Student: A proline sits in a loop at the binding site of our target, a BRCT domain-containing protein from Pristionchus. How should a minibinder fit around it?

The target sequence: MRITVGLSCPDTVVTALRSFGHRSVHPISPTTELLIATSVQDRAYRSAISLGIPVILPEGLVQNITEDTINAHRLPIFAGLRVATSGFHAAERDRIERFVRENGGTISSISSASHIVLDPVGVVSRPQKEQNILSPEWIRECEDLGWCANECNFLIKNKLKRRSARRRGQCESGDSV

The starting binder: DITEEELIAILQRELDELRKETEGMSPAEAIQKVADRFAVMLSQGNPSAKQQRINAKVKLQAWREWERYVARKAAQ

The two are predicted to dock like this:
Amino acid sequence: MRITVGLSCPDTVVTALRSFGHRSVHPISPTTELLIATSVQDRAYRSAISLGIPVILPEGLVQNITEDTINAHRLPIFAGLRVATSGFHAAERDRIERFVRENGGTISSISSASHIVLDPVGVVSRPQKEQNILSPEWIRECEDLGWCANECNFLIKNKLKRRSARRRGQCESGDSV
Amino acid sequence: DITEEELIAILQRELDELRKETEGMSPAEAIQKVADRFAVMLSQGNPSAKQQRINAKVKLQAWREWERYVARKAAQ
Repeated sequence: MRITVGLSCPDTVVTALRSFGHRSVHPISPTTELLIATSVQDRAYRSAISLGIPVILPEGLVQNITEDTINAHRLPIFAGLRVATSGFHAAERDRIERFVRENGGTISSISSASHIVLDPVGVVSRPQKEQNILSPEWIRECEDLGWCANECNFLIKNKLKRRSARRRGQCESGDSV
Repeated sequence: DITEEELIAILQRELDELRKETEGMSPAEAIQKVADRFAVMLSQGNPSAKQQRINAKVKLQAWREWERYVARKAAQ
């Protein structure tokens, strides 16, 4: 089987892949049949989604990979993400946090989050440049898709202005087109 | 969503640019360069199943064209 091992994985995954007699494909390409990754932030993740390539955890790497093996080990929607929420009523916050936890994500404080889901009335007082500040529609889109939706269309500006606040495009994948 | 014909035209233009950008690169570097370009292209969307099939078909054709180009260049 032609398998790409994402850079999110330890090098031992490549060794195991070869010992099972699979073919390693690097970098990810249209010839890749399966991506192995530990995080949806893996550089190869978006290429796999774009091409309809299944993405599994390293635990799913076996000699005879079947559809059942793939389904049992699919990379969770929020794998590798630290998610915070802000501005929600308790019921909606609890629903979002439960969905994130059930799908491989970690709930964190705002300061340590990779992703902040912000209610329209909420604010983030000291946002870091690396943090994705997202509308709640991002969560719903992930649920509808069954994979981690691209953040770019759900980015929101922080409403709390600071002295040196800057506006930026927030699609950070390199060249846009 | 974009059509198959639109994607073919985009990829052909990108391959023409990549031939210039990869002049003097090793075969491995040239393959990595195209993989990086393909990873960025259209990455901002959440593709439908139909769009995924179009992407897979057209990008595979472009990838095979690139491999043949790199192999020809390496044989010179």

Tutor: That proline is P30, and the binder's second and third helices surround it with F38, K59, L60 and W63. Every structure and outcome here comes from computer prediction, with nothing measured.

Student: The first trial pairs V34I in helix 2 with Q61E in helix 3, where neither original residue steadily touches the target. Does the binder bind better?

Tutor: Yes, it is predicted to, and this becomes the current lead. Neither new residue makes steady contact, but binder L42 now meets target S47 and S50, and binder N46 rests against target N150. Any benefit seems indirect and could come from either substitution.

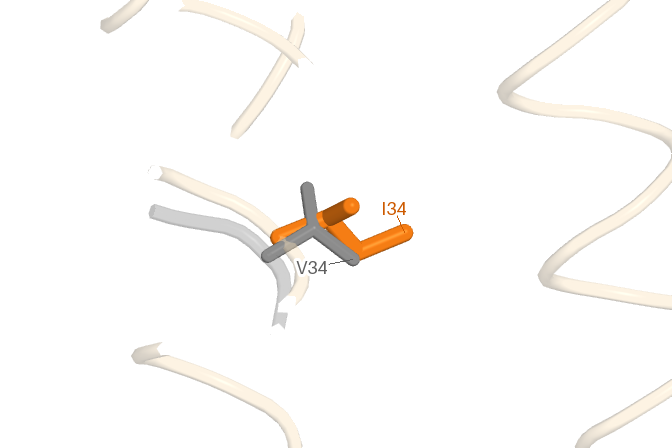
V34I is shown with the old side chain gray and the new one orange; target residues, blue in close-ups, are too distant to appear. Throughout, dashed lines are the polar contacts of just the one model drawn; the text counts only contacts that most of the models share.

Student: A39 in helix 2 grazes target S47. The binder's loop residue N46 lies against target L145, A149 and N150, hydrogen-bonding to the N150 backbone. Is A39T with N46L harmful or helpful?

Tutor: Very harmful, the prediction suggests. No reliable bound arrangement emerges. Leucine cannot make asparagine's side-chain hydrogen bond, which may explain it, though threonine could also unsettle the helix.

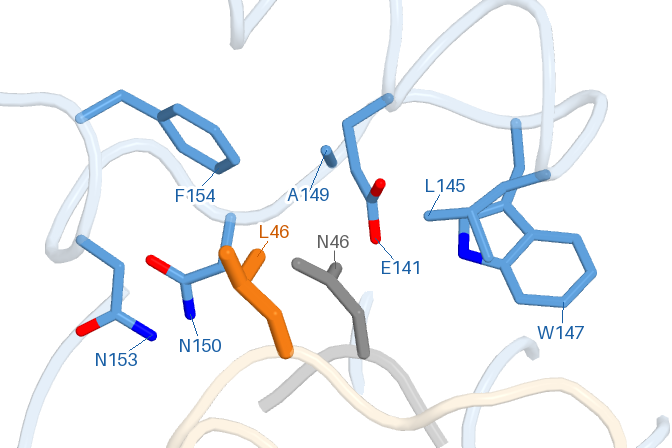
N46L is shown with target residues including L145, A149 and N150.

Student: The next trial replaces that same alanine through A39E and adds W66F, at a helix 3 position without steady target contact. Briefly, the effect on binding?

Tutor: It greatly improves predicted binding, and both substitutions are kept. E39 lies against target R43 and forms a salt bridge, while binder Q44 gains a backbone hydrogen bond to target N150. Reaching R43 with a longer side chain plausibly helps, but F66 may contribute despite making no steady contact.

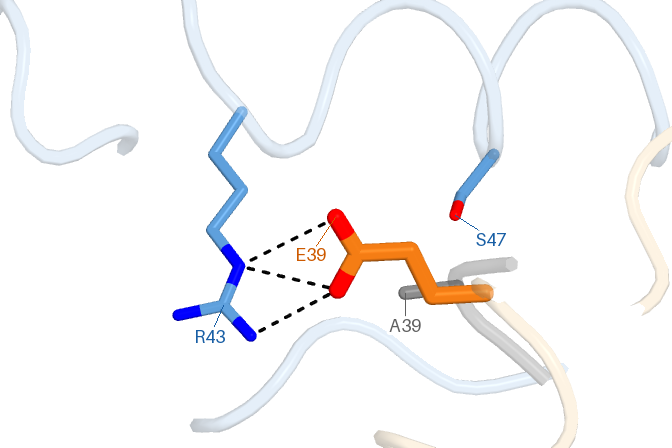
A39E is shown with target R43 and S47.

Student: L7 in helix 1 touches the target's last residue, V177. Does L7F make the binder bind better?

Tutor: No, predicted binding is far worse. F7 has no steady target contact, binder L42 loses target R46, and binder Q44 loses its new hydrogen bond. Perhaps the bulkier ring shifts the binder's helices.

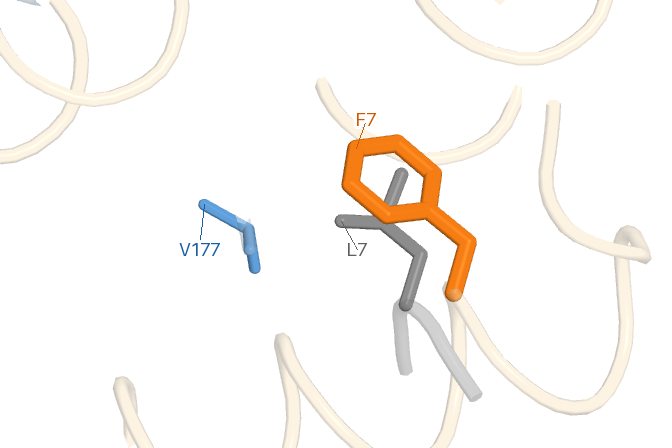
L7F is shown with target V177.

Student: Q52 in helix 3 hydrogen-bonds to the backbone of target I49 and touches target G52, while I8 in helix 1 has no steady partner on the target. Is I8A with Q52R harmful or helpful?

Tutor: Strongly harmful, as modelled. R52 keeps the bond and meets target S50 and W147, but binder Q44 and N55 each lose a hydrogen bond. Shrinking I8 might loosen the binder's core, though this pair cannot establish that.

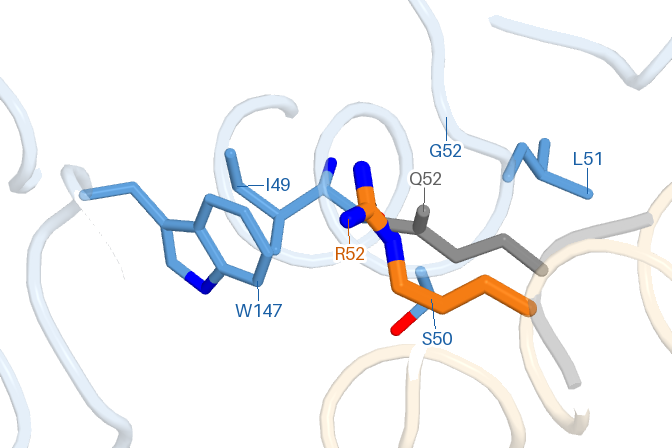
Q52R is shown with target I49, S50, L51, G52 and W147.

Student: K59 in helix 3 rests against target P30 and L51. In short, K59Y and binding?

Tutor: It improves computed binding and joins the current lead. Y59 touches the same pair, and its ring probably covers these nonpolar residues better than a flexible, charged lysine. Binder L42 also gains contact with target S50 and L51, including a backbone hydrogen bond to S50, although a few other contacts go.

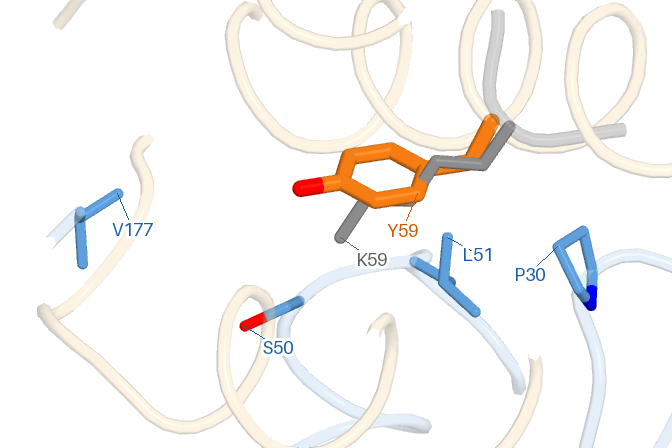
K59Y is shown with target P30, S50, L51 and V177.

Student: In helix 3, N55 hydrogen-bonds to the backbone of target S50, and L60 touches target P30 and T31. Is binding better with N55H and L60F?

Tutor: No, it is predicted to be about the same, so neither is kept. H55 retains the bond and leans on S50, while F60 keeps leucine's partners. Both seem to do the existing jobs.

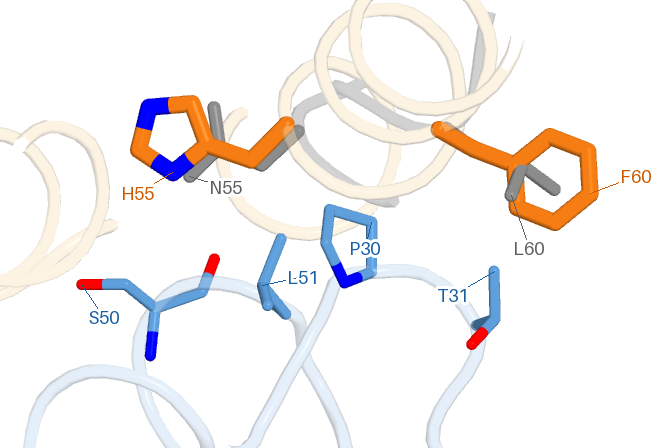
L60F and N55H are shown with target P30, T31, S50 and L51.

Student: D36 in helix 2 forms a salt bridge with target R43, and binder Q52 now touches target W147 as well as I49 and G52. Is D36E with Q52R harmful or helpful?

Tutor: Neither, by prediction. E36 loses the bridge, while R52 keeps the I49 bond and touches target S50. That bridge looks dispensable, and I8A becomes the likelier cause of the earlier drop, although the surrounding design differs.

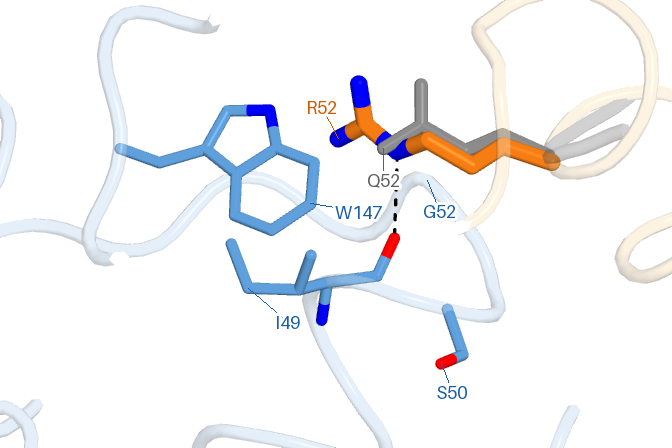
Q52R is shown with target I49, S50, G52 and W147.

Student: G45 in the binder's loop only brushes target N150. What does G45A do to binding alongside Q52I, which replaces the glutamine bonded to target I49?

Tutor: Little is expected to change. A45 brushes target S50 and N150, and I52 gives up the hydrogen bond while resting on target S50 and W147. Nonpolar contact may make up the difference.

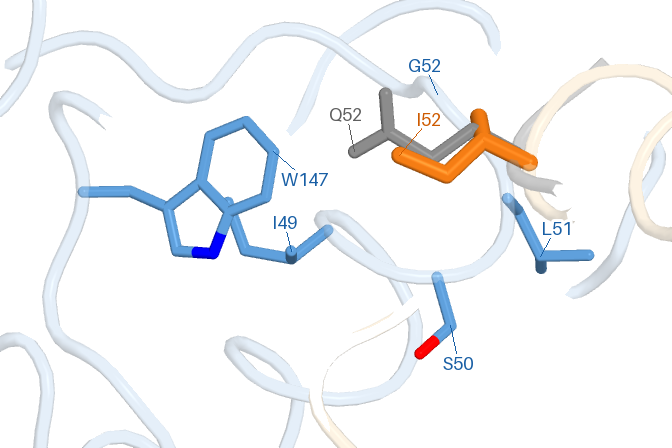
Q52I is shown with target I49, S50, L51, G52 and W147.

Student: F38 in helix 2 lies against target P30. Does the binder bind better with F38A plus another swap of that glutamine, Q52H?

Tutor: No, far worse in the prediction. H52 preserves glutamine's contacts, but A38 no longer reaches P30, and binder N46 loses target A149. Removing the ring from the proline is the likelier cause, though it isn't tested alone.

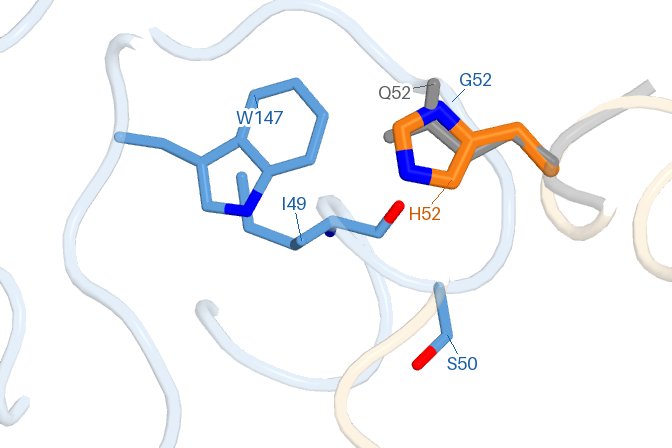
Q52H is shown with target I49, S50, G52 and W147.

Student: Q32 in helix 2 touches target P27. Is Q32I harmful or helpful?

Tutor: Neither, apparently, as computed. I32 makes no steady contact, which suggests this touch on P27 contributes little.

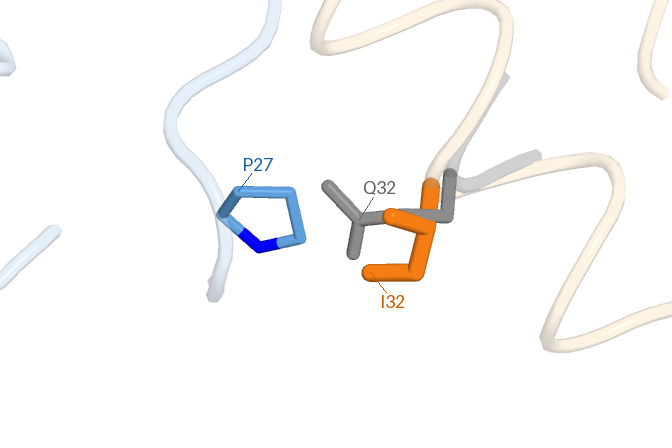
Q32I is shown with target P27.

Student: A56 in helix 3 grazes target L51, and binder Q52 still holds the target's I49 backbone. Briefly, Q52M with A56W?

Tutor: No real effect on predicted binding. M52 lies against target I49, G52 and W147 without the hydrogen bond, while W56 makes one to the backbone of target P30. The substitutions may each be neutral, or they may cancel.

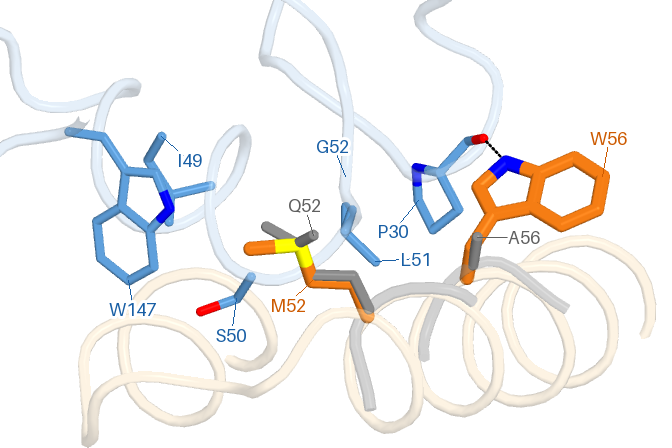
Q52M and A56W are shown with target residues including P30, I49, L51 and W147.

Student: Does A56V alone, at that light contact with target L51, give better binding?

Tutor: No, modelled binding is worse. V56 still only grazes L51, and binder P47 gains target I49, so the contacts don't explain it. Valine branches close to the backbone and may suit this helix poorly.

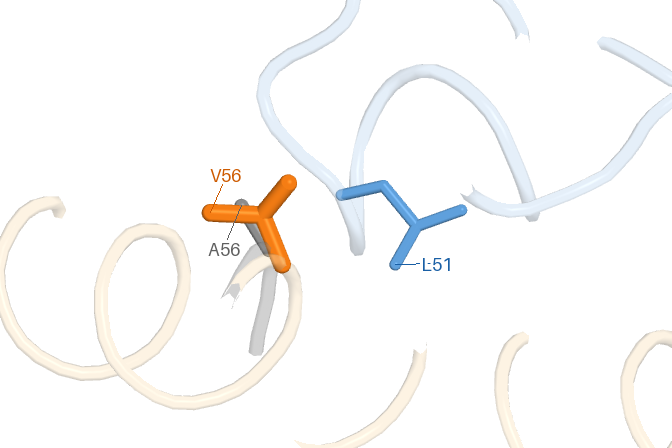
A56V is shown with target L51.

Student: Q44 in the binder's loop skims target S50 and N150. Does Q44K harm or help?

Tutor: Neither, the prediction says. Lysine skims the same residues, so its charge probably finds little to engage.

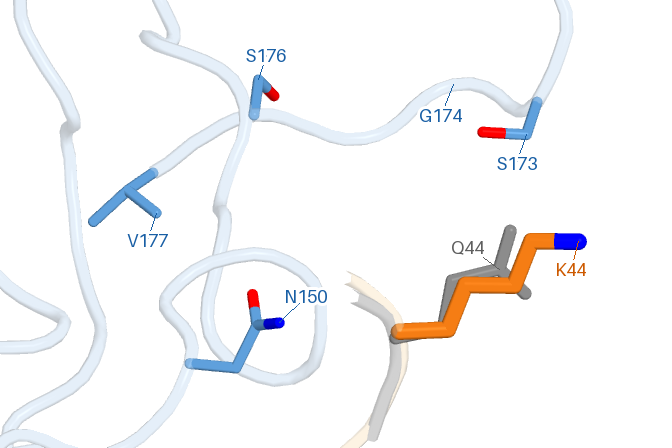
Q44K is shown with target N150, S173, G174, S176 and V177.

Student: Binder E39 has its salt bridge with target R43. E39M and binding?

Tutor: Essentially unchanged, as predicted. M39 lies against R43 without a bridge. This suggests that reaching along the arginine matters more than pairing with its charge.

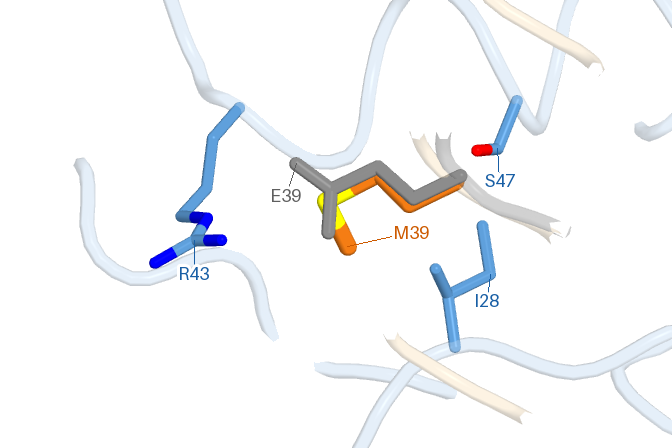
E39M is shown with target I28, R43 and S47.

Student: In helix 2, A35 touches target P27, while L42 sits against target S47, S50 and L51 with a backbone hydrogen bond to S50. Is binding better with A35E and L42Q?

Tutor: No, it is expected to be worse. Both keep their neighbours, but Q42 hydrogen-bonds to S47 in place of S50. Polar groups may be poor partners for nonpolar P27 and L51, and either substitution could be responsible.

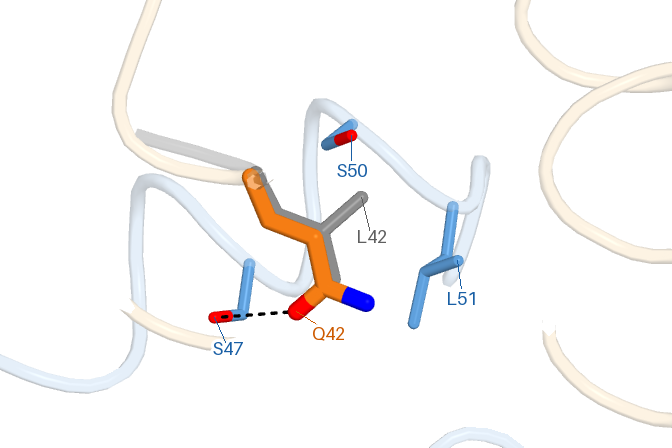
L42Q is shown with target S47, S50 and L51.

Student: S43 in helix 2 makes a backbone hydrogen bond to target N150, and binder L60 covers target P30 and T31. Is S43W with L60N harmful or helpful?

Tutor: Harmful, by prediction. W43 trades that bond for contact with target R46 and C171. N60 touches P30 and bonds to its backbone, but loses T31. Either the added bulk or the reduced nonpolar cover could be the cost.

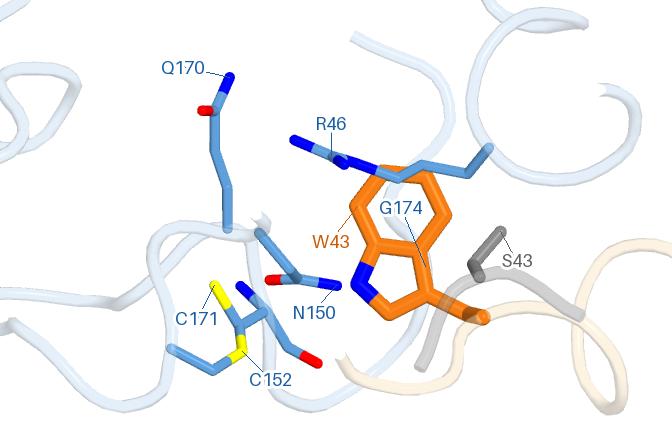
S43W is shown with target residues including R46, N150 and C171.

Student: W63 in helix 3 rests on target S29 and P30, while binder Q44 only skims the target. What do Q44S and W63L do to binding?

Tutor: They sharply impair predicted binding. S44 remains peripheral, L63 reaches only P30, and binder L60 loses target T31. Since position 44 tolerates lysine, losing the broad tryptophan ring is the more plausible cause.

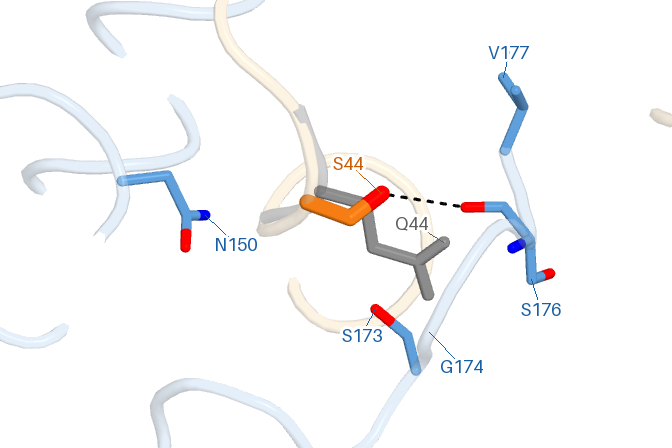
Q44S is shown with target N150, S173, G174, S176 and V177.

Student: Which design comes out best overall?

Tutor: The one carrying V34I, A39E, K59Y, Q61E and W66F. It is predicted to bind far better than the starting design, with a confidently modelled interface.

Its sequence: DITEEELIAILQRELDELRKETEGMSPAEAIQKIADRFEVMLSQGNPSAKQQRINAKVYLEAWREFERYVARKAAQ

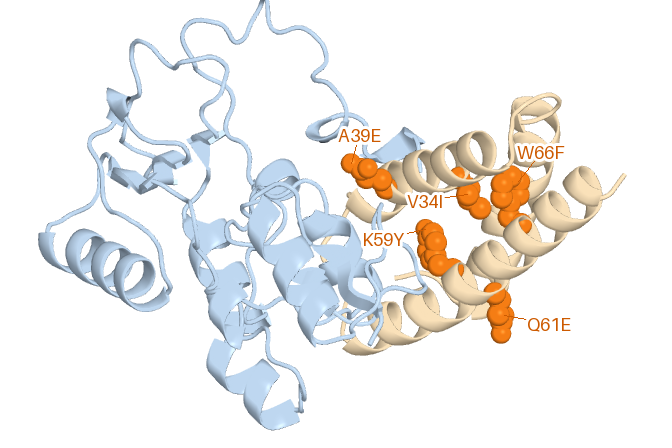
The final complex is shown with the target pale blue, the binder pale orange and the changed side chains as orange spheres.

Student: So what does this target want from a binder?

Tutor: The predictions favor large nonpolar and aromatic side chains around target P30, supplied by binder F38, Y59, L60 and W63. Of these, only the tyrosine is tested alone. They also favor binder L42 against target S47, S50 and L51, binder N46 bonded to the target's N150 backbone, and a long side chain at 39, charged or not, against target R43.

Binder positions 32, 44 and 52 appear tolerant. The predictions discourage phenylalanine at 7 and valine at 56. With less certainty, because those substitutions come in pairs, they also discourage shrinking 8, 38 or 63, putting leucine at 46, enlarging 43, and making 35, 42 or 60 polar.